# Minibinder design against a PhnD/SsuA/transferrin family substrate-binding protein

The target is a bacterial substrate-binding protein of the PhnD/SsuA/transferrin family.

Target sequence: MYVLVRKDAPYKSVDDLKGKAVALTSEVTTLYNLFDFIMRKRGVSIEKDFQLKKLGAPAIIAVLEKGEVEAGLIWESHVSRLLSTGRYRTIMGLRDELSQLLNVKVMPVIWLAGLEPWVKENGPMVSRLRSAWTEAYRGVQQDEAHFRKYAKPFFGLEKAEDLALAWQRTKIFLLPADFTWPDAATLKAQKSFLREGVELGMFPKEADKFIDPMFVP

Starting binder: MPFSLTFEIARNPKKYKKIKVMPLSVSDEEIAKILAKEFKKVLKKRGLDKKVKIIFSGDSKKELEKFLEEN

The predicted pose of the binder on its target:
């Protein structure tokens, strides 16, 4: 997840974008909420300090290319494709910022969810789902060839150097090969994000008592 | 773009109080898609794909709201 500008744009940081048009996804998305958190930590209200354009990925790319916005927030595989054209550059990596702000290596962005009565009654099935995820995870993390097999159709990258850069951008945020579920550090980071989000006014104060119990032990 | 499940729960904690979440360690969306595809393969290999209903989140919270109405 990155803030992109046209390569020839004068912007060196997100502060240079204040008052400018910025395209991103809607407030229900991971991208919006991570950006909002980062900017609130810097004393910036994204809704007040930018001219936000809330769009889907194809439209974000189109308005950025046409110069209708000064920056676009976008995710992989689009980031790697745009950078491969030589027409764009990044001015912020959202995951790098979050890793520094929360003193963690990686923030989770995918969740399994279930209803509490089912989770309480189906502990063995929850364990089987955890085990199945661990197998899938290790297959991707322990094998660059496996990443390249799936990355080519999703990234649309033909040049080996572009695919290698895409791998370097993604592998540095993967959990260690000795990762075991549940990972206490990853869970702590997510809880800290939510608690700091309450302090920043992203979430209502009543959310504080729900942060711990929302997670499966 | 993925729906932000934990942020929606934190935004509306009473509405979603019955939902329990398990973090999955993923760095970026393309790795997330690869892992989701591999996870589906492992579920099928282990015969789990017919024992549980897995709803993969999309751009809309409609699937979450429908799931709550049904349960």
């Amino acid at each position: 997840m990155y803030v992109l500008v046209r390569k020839d744009a004068p912007y060196k940081s997100v502060d240079d974008l204040k008052g400018k048009a910025v395209a991103l996804t809607s407030e229900v998305t991971t991208l919006y909420n991570l950006f909002d958190f980062i900017m609130r930590k810097r004393g910036v209200s994204i809704e007040k300090d930018f001219q936000l354009k809330k769009l889907g990925a194809p439209a974000i790319i189109a308005v950025l290319e046409k110069g209708e916005v000064e920056a676009g927030l976008i995710w992989e595989s689009h980031v790697s494709r745009l950078l491969s054209t030589g027409r764009y550059r990044t001015i912020m990596g959202l995951r790098d910022e979050l890793s520094q702000l929360l003193n963690v290596k990686v923030m989770p962005v995918i969740w399994l969810a279930g209803l509490e009565p089912w989770v309480k009654e189906n502990g063995p099935m929850v364990s089987r789902l955890r085990s199945a995820w661990t197998e899938a995870y290790r297959g991707v993390q322990q094998d660059e060839a496996h990443f390249r097999k799936y990355a080519k159709p999703f990234f649309g990258l033909e040049k080996a150097e572009d695919l290698a850069l895409a791998w370097q951008r993604t592998k540095i945020f993967l959990l260690p090969a000795d990762f075991t579920w549940p990972d206490a550090a990853t869970l702590k980071a997510q809880k800290s994000f939510l608690r700091e989000g309450v302090e920043l006014g992203m979430f209502p104060k009543e959310a504080d008592k729900f942060i711990d119990p929302m997670f499966v032990p | 773009m993925p729906f932000s499940l934990t942020f929606e729960i934190a935004r509306n904690p009473k509405k979603y109080k019955k939902i329990k979440v398990m973090p999955l360690s993923v760095s970026d969306e393309e790795i997330a898609k690869i892992l989701a595809k591999e996870f589906k393969k492992v579920l099928k290999k282990r015969g789990l794909d017919k024992k549980v209903k897995i709803i993969f989140s999309g751009d809309s919270k409609k699937e979450l709201e429908k799931f709550l109405e049904e349960n």

All structures and binding outcomes here are computational predictions, and none comes from an assay.

## A10F/L68I

Binder Ala10, in the first helix, rests against target Phe203, while Leu68, in the last helix, grazes target Leu115. If A10F/L68I is made, binding is likely to be comparable to that of the starting design, which remains the current lead. Phe10 also reaches target Leu194 and Met214, but binder Thr6 and Phe7 give up contacts with those same residues, so the ring may only redistribute packing. Ile68 stays peripheral.

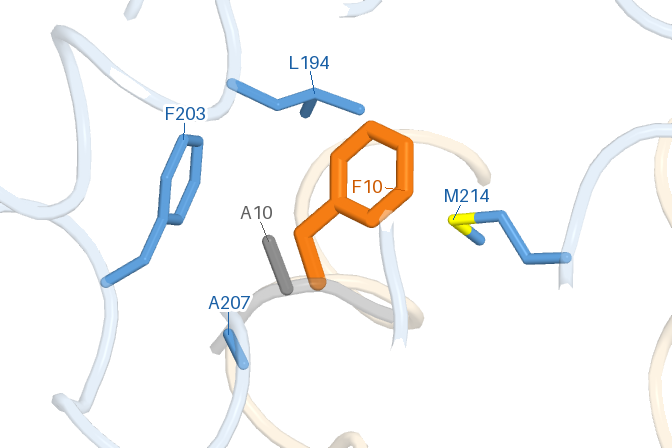
A10F near target Leu194, Phe203 and Met214, with the old side chain gray, the new one orange and target residues blue. In every panel, a dashed line is a polar contact in that particular model; only those that persist from model to model count as bonds in the text.

## F7Y

Binder Phe7, in the first helix, lies against target Asn33, Leu34, Phe193, Leu194 and Phe203. When you put F7Y into the binder, predicted affinity holds, and the current lead stays. Tyr7 keeps these contacts and adds target Thr30. The ring probably does the work in this largely hydrophobic site.

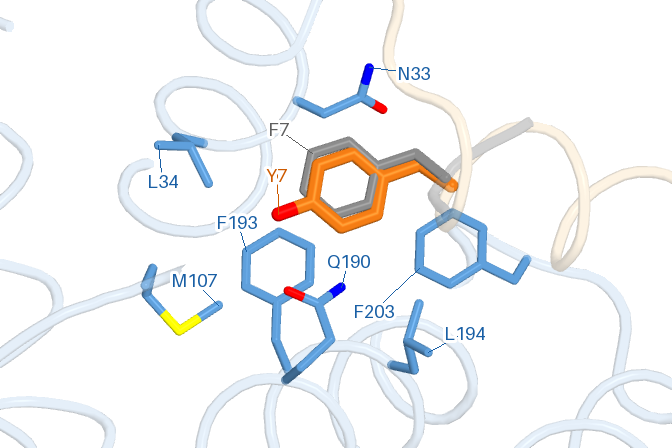
F7Y among target Asn33, Leu34, Phe193, Leu194 and Phe203.

## S25L/R46V

Binder Ser25, in the loop after the strand, has only glancing contacts. Arg46, in the second helix, hydrogen-bonds to target Ser131 and forms a salt bridge with Glu135. The S25L/R46V form is predicted to grip just as tightly and is not kept. Leu25 meets target Leu175, Phe179 and Trp181, while Val46 has only a backbone hydrogen bond to Arg128. A gain may offset a loss, or neither may matter much.

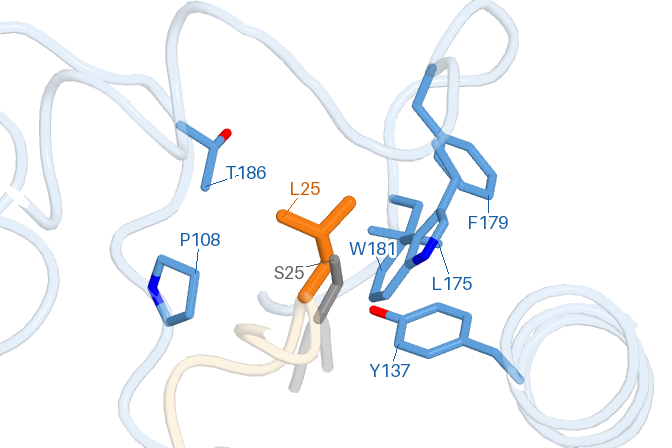
S25L beside target Leu175, Phe179 and Trp181.

## L68M

Binder Leu68 sits at the edge of the interface, by target Leu115. With L68M, binding is likely to be comparable, leaving the current lead in place. Methionine also just brushes Leu115, so this position probably contributes little.

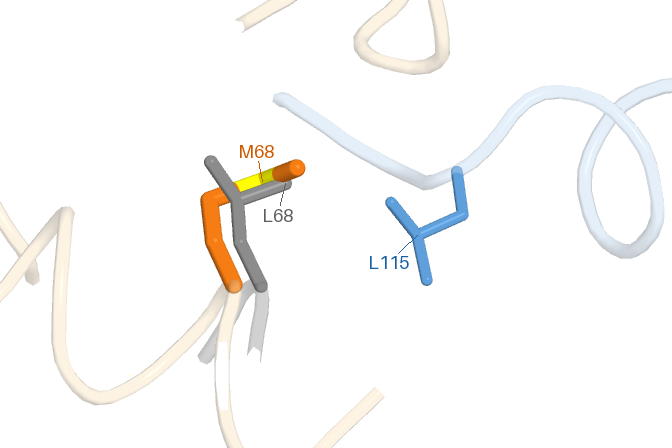
L68M next to target Leu115.

## L48S

Binder Leu48, in the loop after the second helix, contacts target Met125 and Arg128. When you introduce L48S, modelled affinity holds, and the variant is set aside. The small, polar serine loses Met125 and scarcely reaches Arg128, suggesting that this hydrophobic contact is dispensable.

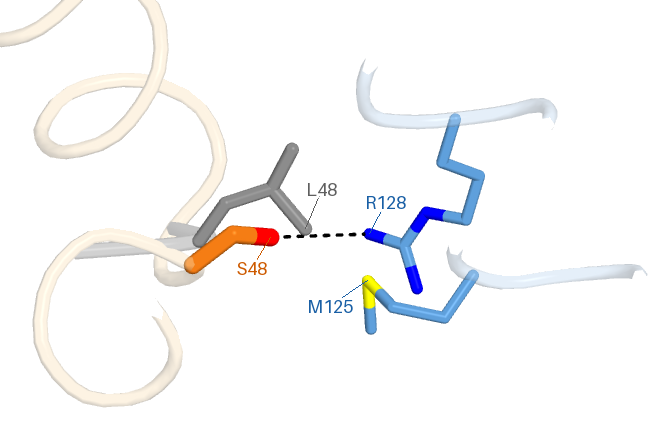
L48S with target Met125 and Arg128.

## K45F

Binder Lys45, in the second helix, forms a salt bridge with target Glu135. The K45F form is expected to grip just as tightly, so the current lead stands. Phe45 finds no stable partner. The lost bridge may be cheap because binder Arg46 also pairs with Glu135.

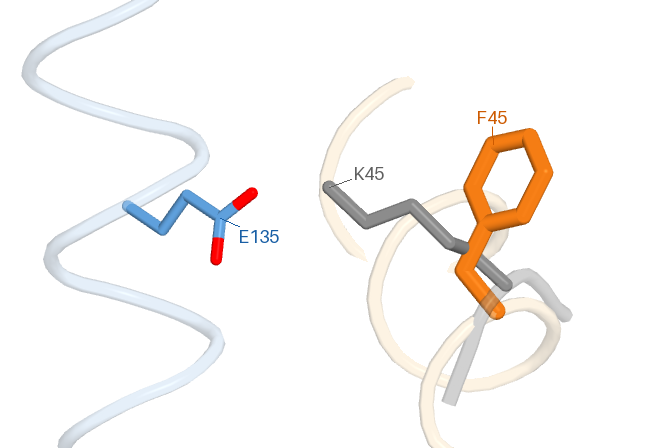
K45F near target Glu135.

## M22I/S25P

Binder Met22, in the strand, pairs backbones with target Leu112 and contacts Leu112, Arg130, Trp181 and Val216. Ser25 skims target Trp133, Tyr137, Leu175 and Thr186. If M22I/S25P is made, binding is likely to be better, and this variant becomes the current lead.

Ile22 keeps the backbone pairing but not the side-chain contact with Leu112. Pro25 settles against target Phe179, and its backbone hydrogen-bonds to Tyr137. Isoleucine favors strands and proline stiffens loops, so either could steady this segment in its bound shape, but their effects cannot be separated.

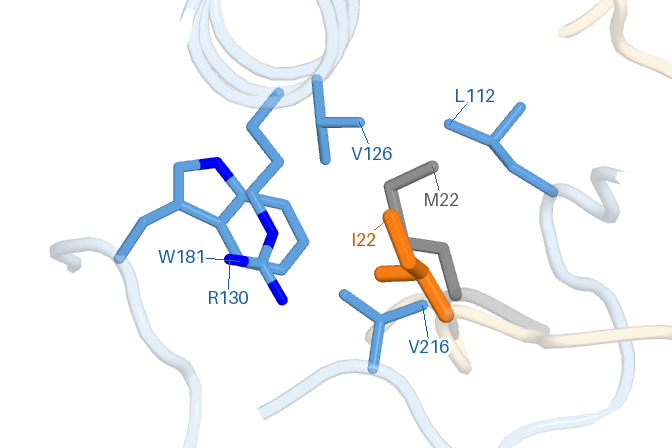
M22I with target Leu112, Arg130, Trp181 and Val216.

## R11Y/K18N

Binder Arg11, in the first helix, hydrogen-bonds to target Asn33 and leans on Phe203. Loop residue Lys18 pairs backbones with target Glu116. When you put in R11Y/K18N, predicted affinity holds, and neither substitution is kept. Tyr11 only grazes Phe203, while Asn18 retains the backbone bond, which needs no particular side chain. The binder also shifts position, making the result hard to assign to individual contacts.

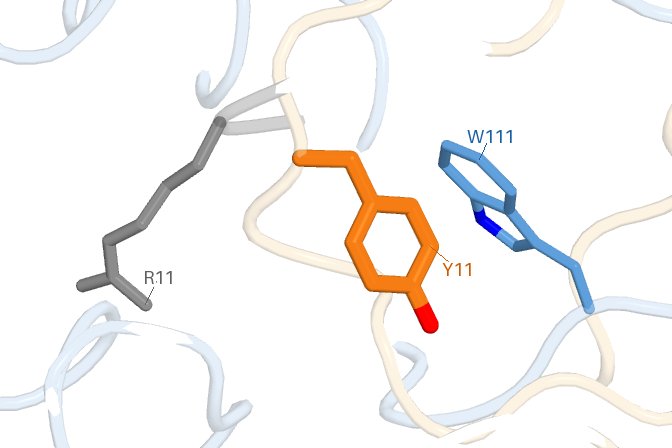
R11Y with target Trp111, the old binder laid onto the new pose.

## K18N/V26A

Binder Lys18 bonds to target Glu116 through its backbone. Loop residue Val26 does the same with target Val109 and also contacts Ile110, Trp133 and Tyr137. The K18N/V26A form is predicted to grip just as tightly, and the current lead is unchanged. Both backbone bonds survive, though Ala26 loses the packing. The main chain may matter more than the side chains here.

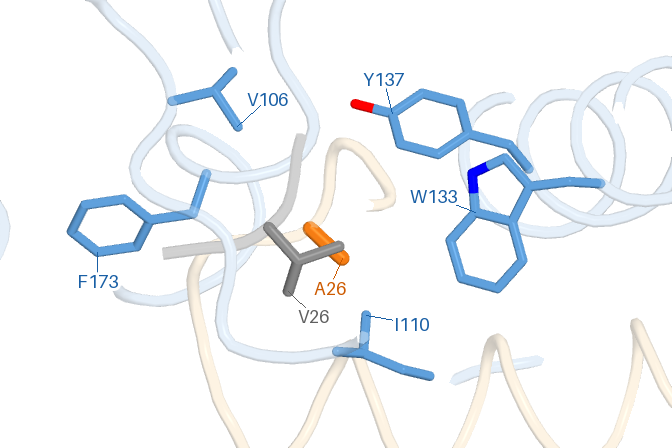
V26A near target Ile110, Trp133 and Tyr137.

## R11D/E30M

Binder Arg11 touches target Asn33 and Phe203. Glu30, early in the second helix, contacts target Trp75 and Phe155 and hydrogen-bonds to Ser77. If R11D/E30M is made, binding is likely to be comparable, and the pair is dropped. Asp11 has no lasting contact, while Met30 lies against target Glu76, Phe147 and Phe155. Methionine's fit among aromatic rings may balance the lost hydrogen bonds.

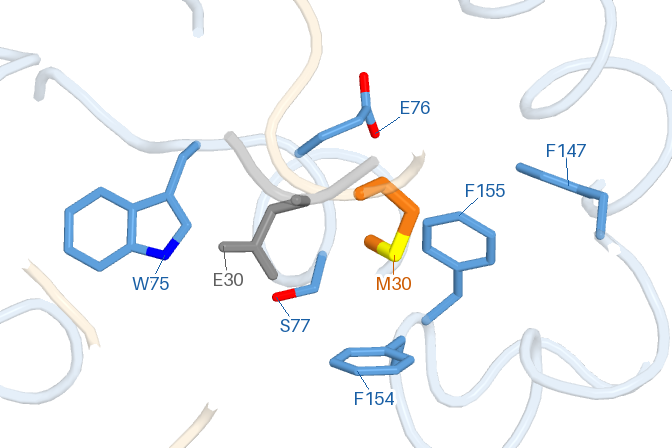
E30M with target Trp75, Ser77, Phe147 and Phe155.

## S4N

Binder Ser4, just before the first helix, pairs backbones with target Val28 and both touches and hydrogen-bonds to Thr30. When you put S4N into the binder, predicted affinity rises, making this the current lead. Asn4 has the same partners, so its own contacts do not explain the gain. Nearby, binder Thr6 picks up target Met214 and Phe7 picks up Leu194. Asparagine often caps the start of a helix and may seat this one better.

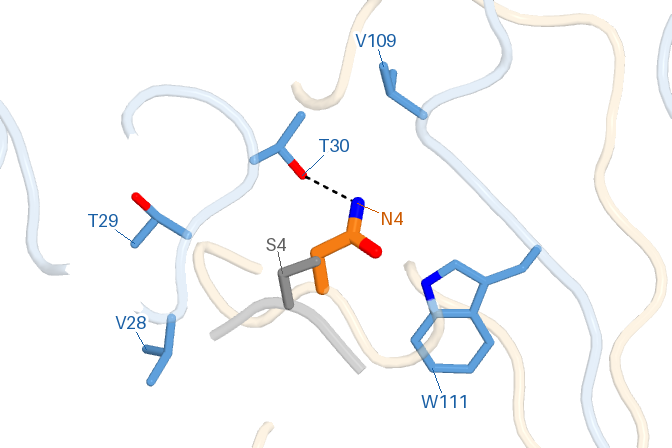
S4N beside target Val28 and Thr30.

## L24Y/D28M

Binder Leu24, just past the strand, pairs backbones with target Ile110 and nestles among Ile110, Trp111, Leu112, Trp133 and Trp181. Loop residue Asp28 touches target Phe173. The L24Y/D28M form is predicted to grip far less tightly and is discarded.

Tyr24 loses the backbone bond and its packing with Ile110 and Trp111, while Met28 contacts target Thr170 instead of Phe173. Tyrosine may be too bulky for the pocket and pry the backbones apart. Losing an aspartate just before the second helix could also be responsible.

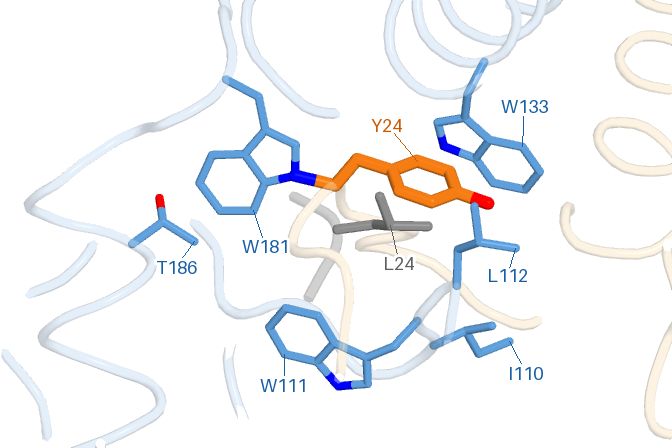
L24Y among target Ile110, Trp111, Leu112, Trp133 and Trp181.

## F7Y with S4N/M22I/S25P

In the current lead, binder Phe7 contacts target Thr30, Asn33, Leu34, Met107, Phe193, Leu194 and Phe203. If F7Y is made here, binding is again likely to be comparable, and phenylalanine stays. Tyr7 loses Thr30, Leu34 and Met107 but holds the rest, which again suggests that the hydroxyl is tolerated without adding anything.

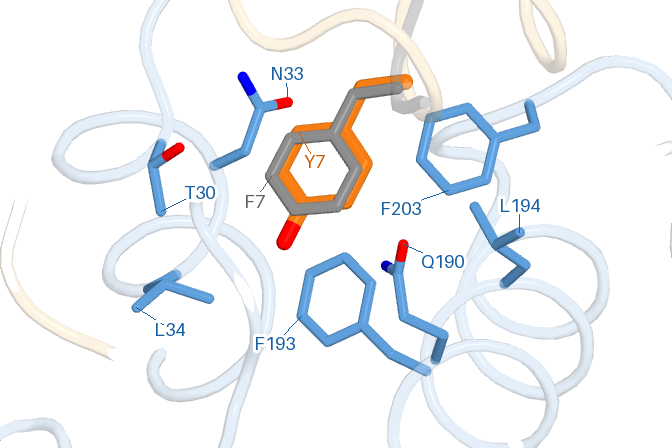
F7Y with target Asn33, Phe193, Leu194 and Phe203.

## V21N/E29N

Binder Val21, in the strand, contacts target Trp111 and Phe215 and pairs backbones with Met214 and Val216. Glu29, at the start of the second helix, hydrogen-bonds to target Thr30 and touches Val109. When you introduce V21N/E29N, predicted affinity falls sharply, so the current lead is retained.

Asn21 keeps the same partners but places a polar amide against aromatic rings, probably at a cost in desolvation. The shorter Asn29 loses Thr30 and lies against target Val109 and Ile110. Either substitution could account for the drop.

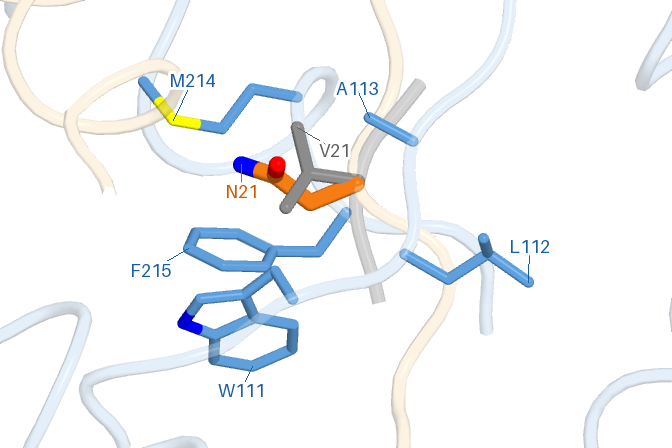
V21N beside target Trp111, Met214 and Phe215.

## K14E

Binder Lys14, in the loop after the first helix, is only loosely in touch with target Glu206 and Phe210. The K14E form is expected to grip just as tightly and is not adopted. Glu14 rests on Phe210, and charge appears to matter little at this spot.

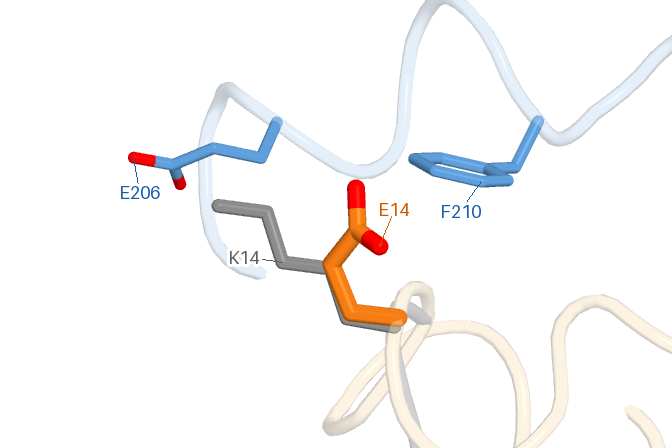
K14E near target Glu206 and Phe210.

## V21L/I54K

Binder Val21 lies against target Trp111 and Phe215, and loop residue Ile54 against target Trp118 and Leu129. If V21L/I54K is made, binding is likely to be comparable, and the current lead stays. Leu21 keeps its backbone bonds and extends its packing to target Ala113 and Met214, while Lys54 loses Leu129. The two effects may cancel.

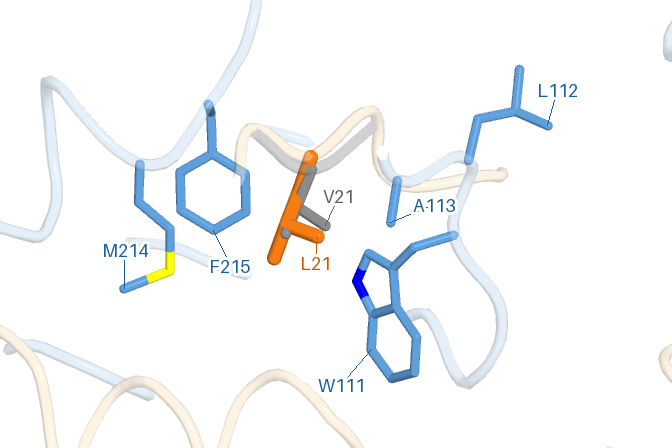
V21L with target Trp111, Ala113, Met214 and Phe215.

## I54K

Binder Ile54 covers the hydrophobic pair of target Trp118 and Leu129. When you put in I54K alone, predicted affinity falls, and the variant is rejected. Lys54 again reaches only Trp118, and binder Val52 loses its own contact with that ring. A charged side chain probably covers this patch poorly, which suggests that Leu21 compensated in the previous variant.

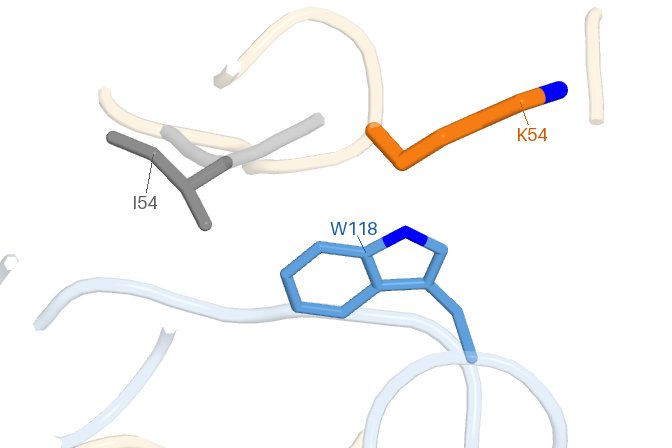
I54K beside target Trp118, the old binder laid onto the new pose.

## Final design

The best design carries S4N/M22I/S25P. It is predicted to bind better than the starting design, with a confidently modelled interface.

Final binder: MPFNLTFEIARNPKKYKKIKVIPLPVSDEEIAKILAKEFKKVLKKRGLDKKVKIIFSGDSKKELEKFLEEN

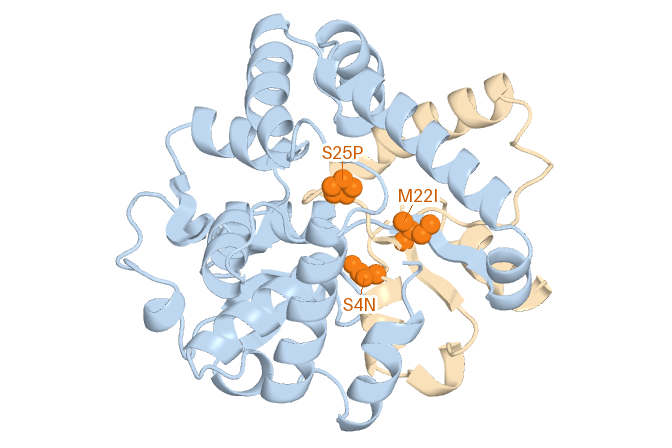
The final complex, with the target pale blue, the binder pale orange and side chains that differ from the start as orange spheres.

## What the target wants from a binder

The predictions favor an extended binder segment, positions 20 to 26, that pairs backbones with the target's Val109 to Gly114 stretch and with Met214 and Val216. It does well with valine or leucine at 21 against target Trp111 and Phe215, leucine at 24 by Trp133 and Trp181, and the combination of Ile22 and Pro25.

In and around the first helix, the models favor asparagine at binder position 4 and accept either phenylalanine or tyrosine at 7, against target Phe193, Leu194 and Phe203. Position 54 is best kept hydrophobic over target Trp118 and Leu129. Binder Ile31, Ile34, Leu35 and Phe39 add hydrophobic packing from the second helix, though they are untested. Positions 11, 14, 18, 45, 48 and 68 tolerate the substitutions tried.

The predictions argue against lysine at 54 on its own and, most strongly, against L24Y/D28M and V21N/E29N. Those pairs suggest avoiding extra bulk at 24 and polarity at 21, although the substitutions at 28 and 29 may share the blame.